Designing a minibinder against GEO02273p1

The binder covered a surface of GEO02273p1 where a helix lies beside a β-strand. The helix offers a pair of leucines and a histidine, bordered by polar side chains, while the strand offers backbone groups for hydrogen bonding. All structures and binding effects described here were predicted, and none was measured.

Target sequence: MSKYDSKYLEEKLKRELQTEYVSVTDESDGCGGKFSAVIVSPAFSGKTLLQKHRLVNSTLAEELKEIHAFSQKSYTPEEWEKVKAQ

Starting binder, 64 residues: SENSELSREQAEEFLDVIRNQAPFISEELKNRLKRGEKISLKEFKEKYGEDNPDHVQIFKEILQ

In silico complex, binder last:
């Protein structure tokens, strides 16, 4: 659909943010370029939600010019452990 | 405070941070902010907060 697929985005996030875990889901339904992501990285440590959004947006700055929508759920490894325990 | 409203510059920053989530943001909200409409934290939470709790937190952080 778009120039970028979920595997490309996962690999870039893994490389740039040194993620412990990343999962990008293609949610396109014919409109193109809609993704949601779960991103787990120590790079988020000590960051607020706004700061996490800024970091991901800057990391994917070129890609976000081309894709229609990108939703993120970004966690430190410690936060992710709490989410998994539920 | 709950009655705090984003300035024009803060609303532009808020939109920039969340605009990539377009299918997860109502078009009504996006248009209100682009017009420079004043929306308090209280109104934002009441009208949009259930569907967008992360956006409530981002709104709060930009207000500070």
């Amino acid at each position: 659909m778009s120039k970028y697929d979920s595997k490309y985005l996962e690999e870039k996030l893994k490389r740039e943010l040194q993620t412990e875990y990343v999962s990008v889901t293609d949610e396109s339904d014919g409109c193109g370029g809609k993704f949601s992501a779960v991103i787990v990285s120590p790079a988020f440590s000590g960051k607020t939600l706004l700061q996490k959004h800024r970091l991901v947006n800057s990391t994917l700055a070129e890609e976000l010019k081309e894709i229609h929508a990108f939703s993120q759920k970004s966690y430190t490894p410690e936060e992710w452990e709490k989410v998994k325990a539920q | 405070s709950e009655n705090s409203e984003l300035s024009r510059e803060q609303a532009e920053e808020f939109l920039d941070v969340i605009r990539n989530q377009a299918p997860f943001i109502s078009e009504e909200l996006k248009n209100r902010l682009k017009r420079g409409e004043k929306i308090s934290l209280k109104e934002f939470k009441e009208k949009y907060g259930e569907d967008n709790p992360d956006h409530v937190q981002i709104f709060k952080e930009i207000l500070q």

The binder's fourth helix laid Asp54, Gln57, Ile58, Glu61 and Ile62 around target Leu49 and Leu50. Its first helix ran from a salt bridge between its Glu13 and target Arg54 to a backbone hydrogen bond between its Asn20 and target Phe70. Each round edited the running best, initially this design, and was compared with it.

Round 1 introduced P23Y/I62N, and the modelled interface deteriorated sharply. In the binder's second helix, tyrosine kept proline's contact with target Ala69 and also reached Lys34. In the fourth, isoleucine had rested against target Leu50, which asparagine hardly reached. Losing that hydrophobic cover may have been costly, although neither edit was tested alone.

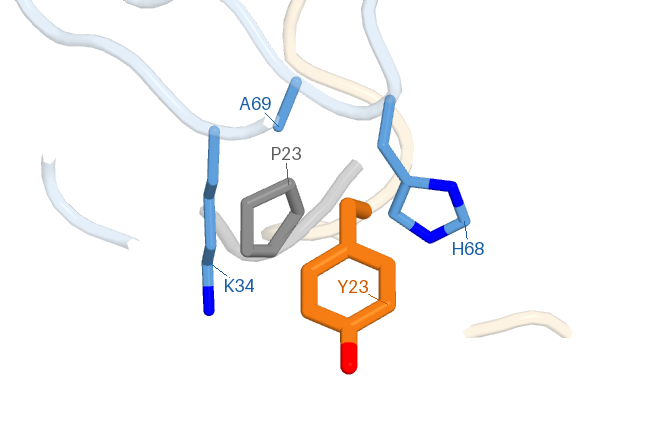
P23Y, with the old side chain in gray, the new one in orange, and target Lys34, His68 and Ala69 in blue. The close-ups each come from a single predicted structure, whose polar contacts are dashed; the text goes by what most predictions agree on, which may be fewer bonds.

Round 2 tried Q21M/D54G, leaving the modelled interface about as good as before. Methionine lay against target His53, to which glutamine had hydrogen-bonded from the first helix. Glycine gave up aspartate's salt bridge to target Lys73 and most of its contact with Leu49. Neither polar interaction appeared indispensable, but the starting design remained the running best.

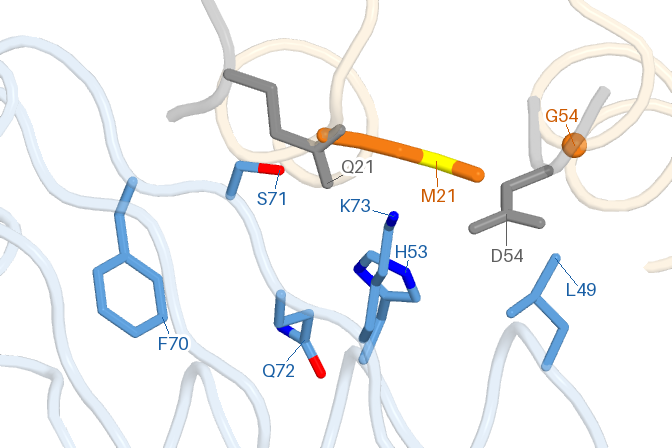
Q21M/D54G beside target Leu49, His53, Ser71 and Lys73.

With N20I/I58F in round 3, the modelled interface deteriorated. Isoleucine preserved asparagine's contacts and added packing against target Ala69 and Phe70, while phenylalanine met the same Leu49, Leu50 and His53 as its predecessor. However, binder Val17 lost its hold on target His53 and Asn57, suggesting that the new shapes disturbed the neighbouring fit.

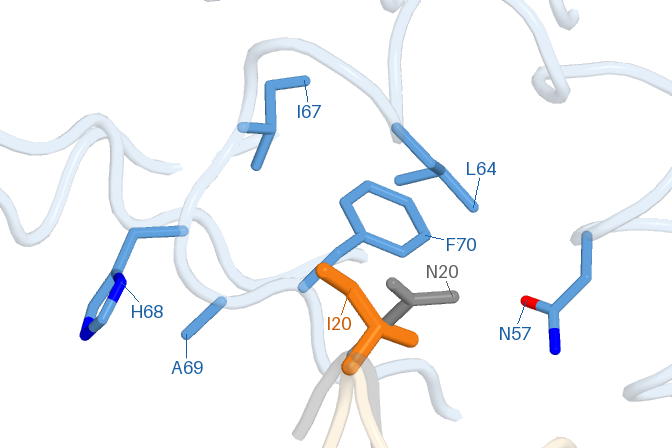
N20I beside target Leu64, Ala69 and Phe70.

Round 4 paired Q21Y/E61F, and the modelled interface deteriorated greatly. The binder could no longer be placed reliably, leaving its new contacts unknown. Its Glu61 had hydrogen-bonded to target Thr48 and the backbone of Leu49 and Leu50. Exposed amides at the start of a helix favor such an acceptor, so phenylalanine's inability to cap them was a plausible cause.

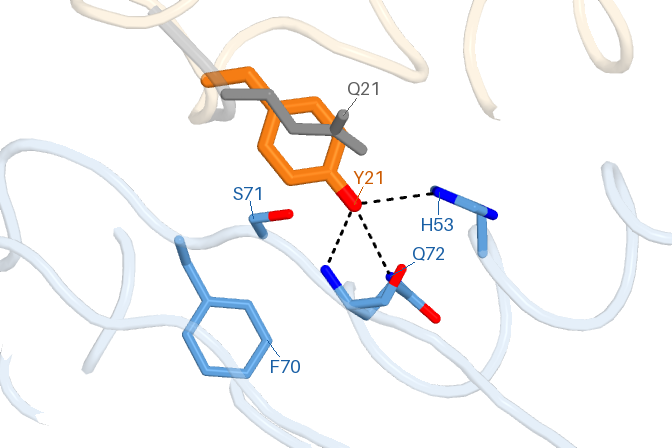
Q21Y beside target His53, Phe70 and Ser71.

After V17S/F24Y in round 5, the modelled interface held level. Serine kept the backbone hydrogen bond to target Asn57 but lacked valine's packing against Leu50 and His53. In the second helix, tyrosine lost phenylalanine's contact with target Ser71. A new contact between binder Arg19 and target Leu64 may have compensated.

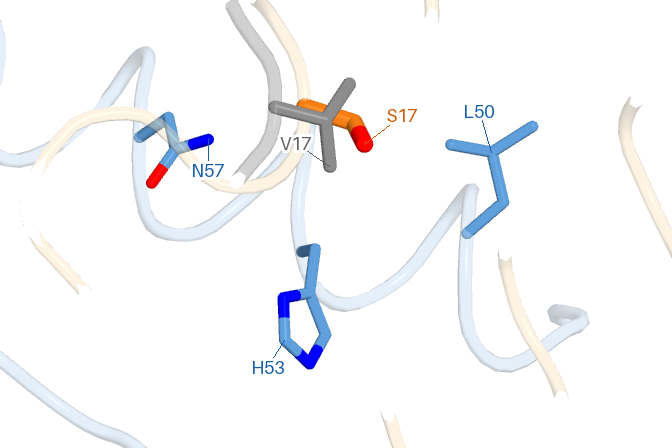
V17S beside target Leu50, His53 and Asn57.

Round 6 brought Q21P/E61Q, and the modelled interface neither improved nor deteriorated appreciably. Position 21 left target His53 and Ser71 for Ala69, and the binder shifted, its Arg19 replacing Asn20 against target Leu64 and Phe70. Binder Gln61 lost the hydrogen bond to target Thr48 but kept those to the Leu49 and Leu50 backbone, suggesting that a neutral acceptor could cap the helix.

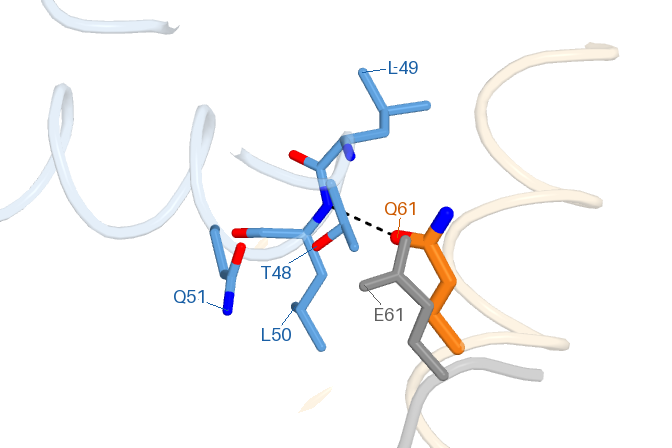
E61Q beside target Thr48, Leu49 and Leu50.

Round 7 tested N20M/Q57N, and the modelled interface deteriorated. Methionine extended the packing from target Leu64 to Ile67, Ala69 and Phe70, but the shortened side chain at binder position 57 only grazed target Leu49. Binder Val17, Pro23 and Phe24 also lost contacts. As in round 3, extra hydrophobic contact at position 20 did not ensure a gain.

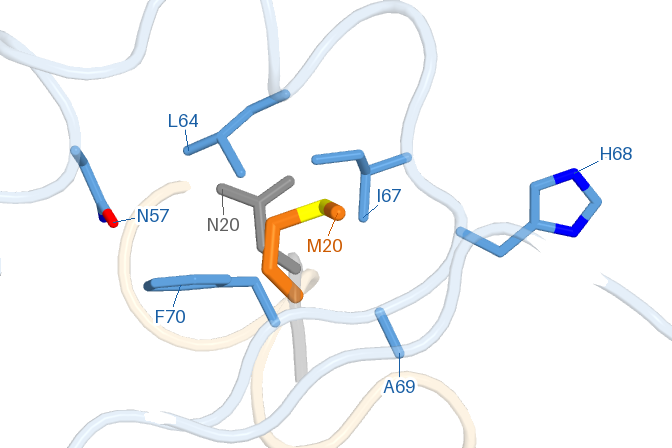
N20M beside target Leu64, Ile67, Ala69 and Phe70.

Q21P alone, in round 8, made little difference to the quality of the modelled interface. Proline still touched target Ser71 but could not hydrogen-bond to His53 as glutamine had. Binder Arg19 again took over from Asn20 at target Leu64 and Phe70, so the strand apparently accepted either backbone partner.

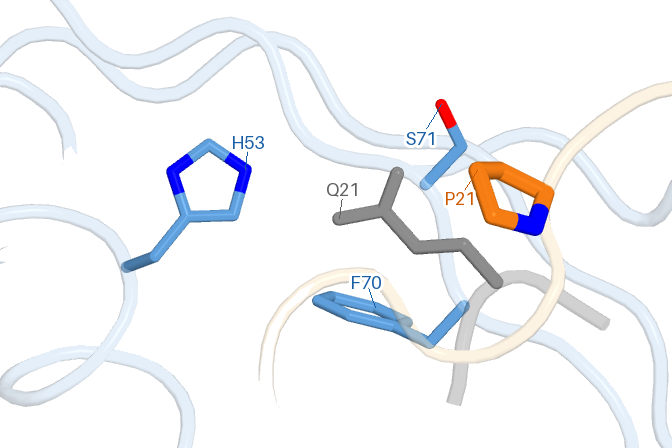
Q21P beside target His53, Phe70 and Ser71.

Round 9 combined Q21I/I58T, and the modelled interface stayed roughly level. The smaller, more polar threonine only brushed the target leucines that isoleucine had covered. The binder shifted, bringing its Ile21 and Val17 onto target Leu49 and its Glu13 onto Leu50, which perhaps replaced the missing cover.

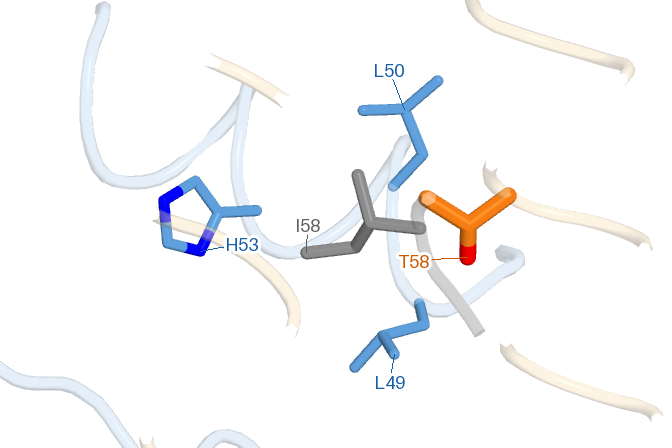
I58T beside target Leu49, Leu50 and His53.

In round 10, D54S/E61S made the modelled interface deteriorate severely, and no dependable binding arrangement emerged. The edits removed the carboxylates that had paired with target Lys73 and capped the target helix. Since losing Asp54 had been tolerated in round 2, the likelier problem was position 61, where serine was probably too short to form the cap.

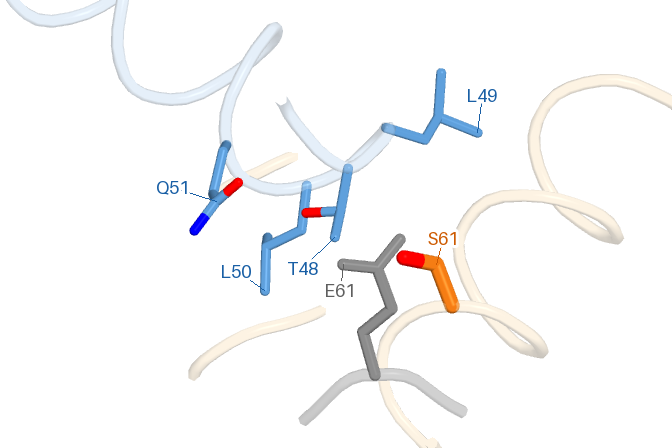
E61S beside target Thr48, Leu49 and Leu50.

Round 11 tried Q21H/I58Y, bringing a large deterioration of the modelled interface. Histidine lost glutamine's hydrogen bond to target His53 and made only glancing contact. Tyrosine bonded to His53 itself and retained isoleucine's packing partners. These contacts did not explain the size of the loss, though an aromatic ring at position 58 had also accompanied the decline in round 3.

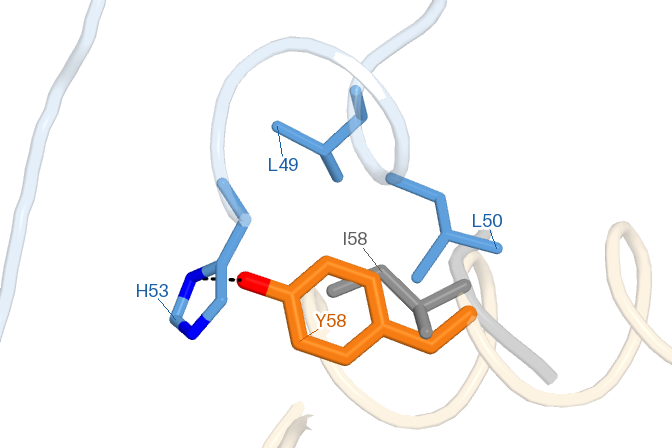
I58Y beside target Leu49, Leu50 and His53.

With V17L in round 12, the modelled interface was comparable to that of the running best. The longer side chain leaned on target Arg54 instead of Leu50 and His53, while its backbone still bonded to Asn57. Together with round 5, this suggested a tolerant position.

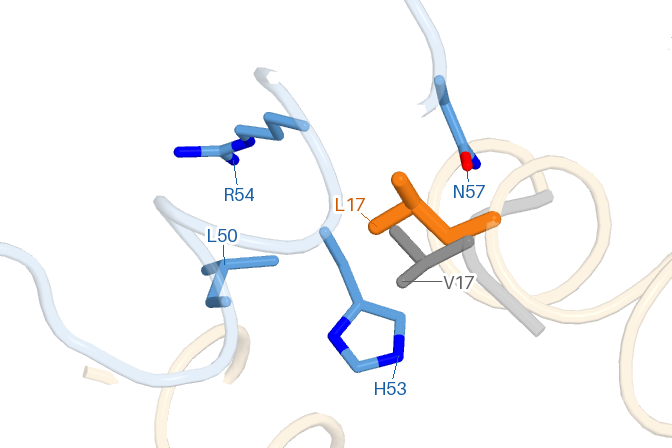
V17L beside target Leu50, His53, Arg54 and Asn57.

Round 13 introduced S4E/N31R, and the modelled interface improved, making this the running best. Neither position, one in a loop and the other in the second helix, touched the target steadily before or after. Binder Gln21 gained a hydrogen bond to the backbone of target Gln72, while binder Phe24 left target Ser71. The benefit was presumably indirect, and the contacts did not establish its cause.

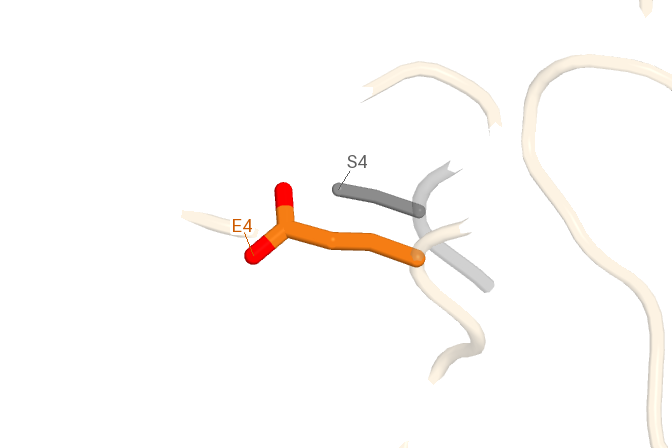
S4E, with no target residue near enough to be drawn.

Round 14 applied E61R, and the modelled interface deteriorated steeply, with no reliable placement of the binder. Arginine's positive side chain donates hydrogen bonds, whereas glutamate had accepted them from the backbone of target Leu49 and Leu50. This single edit isolated position 61 and supported the inference that it needed an acceptor.

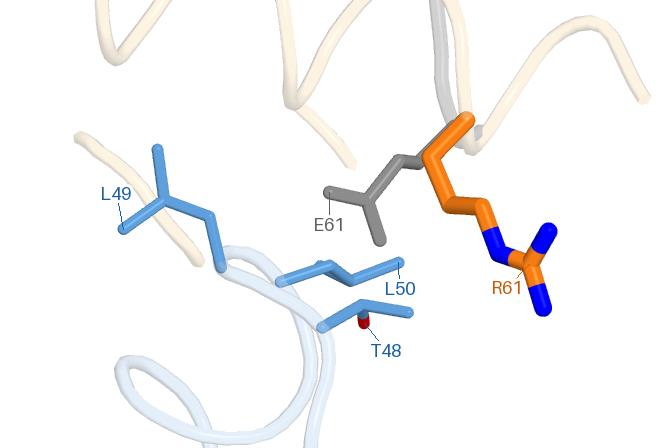
E61R beside target Thr48, Leu49 and Leu50.

After E13D/H55F in round 15, the modelled interface improved, and both edits were carried forward. Aspartate kept the salt bridge to target Arg54 with a shorter, less flexible side chain. Neither histidine nor phenylalanine at position 55, in the fourth helix, made steady target contact. A more constrained salt bridge or better packing within the binder might have helped, but the contacts did not settle it.

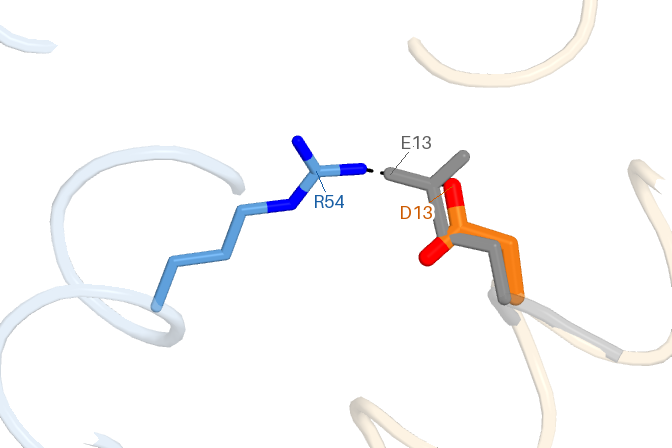
E13D beside target Arg54.

Round 16 tested Q21S, which improved the modelled interface and joined the running best. Glutamine had bonded to target His53 and touched Ser71, whereas serine hydrogen-bonded to the backbone of Phe70. Its short reach probably suited a place where the binder already ran close to the target strand.

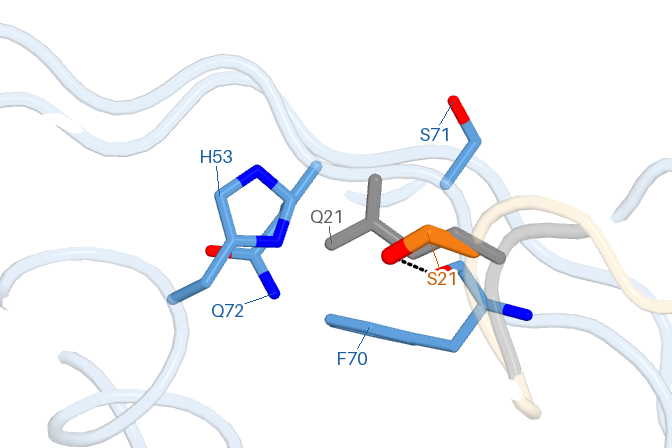
Q21S beside target His53, Phe70 and Ser71.

Round 17 tried D13E/F55I, and the modelled interface held steady, so neither edit was kept. Glutamate maintained the salt bridge to target Arg54, while isoleucine lacked phenylalanine's faint contact with His53. Binder Ser21 lost its bond to target Phe70 without evident cost, casting some doubt on that bond as the whole explanation for round 16. Neither Asp13 nor Phe55 seemed uniquely required in the binder.

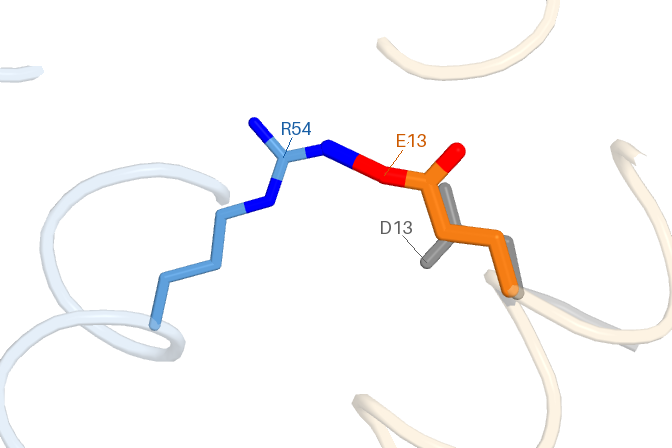
D13E beside target Arg54.

The overall best was the design from round 16, carrying S4E/E13D/Q21S/N31R/H55F. Its modelled interface was greatly improved over the start and was predicted with confidence.

Final binder: SENEELSREQAEDFLDVIRNSAPFISEELKRRLKRGEKISLKEFKEKYGEDNPDFVQIFKEILQ

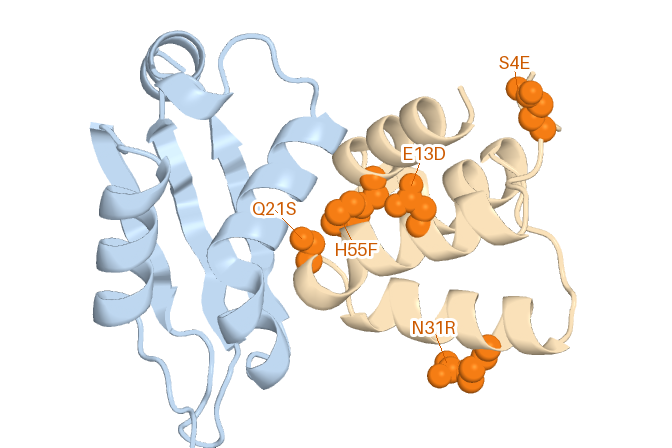
The final complex, with the target in pale blue, the binder in pale orange and the side chains that differ from the start as orange spheres.

Against this target, the predictions favored above all a hydrogen-bond acceptor at binder position 61, long enough to cap the target helix at Leu49 and Leu50. Glutamate served and glutamine was tolerated, whereas designs with arginine, phenylalanine or serine there fared far worse. Around those leucines they favored keeping the binder's aliphatic Ile58 and Ile62 and the reach of its Gln57. On the first helix, they favored an acid at position 13 facing target Arg54, with Asn20 and a small hydroxyl side chain at 21 meeting the backbone of target Phe70. Binder positions 17 and 54 appeared more forgiving. Aromatic rings at 58, hydrophobic replacements at 20 and asparagine at 57 or 62 looked best avoided, although each was seen only alongside another edit.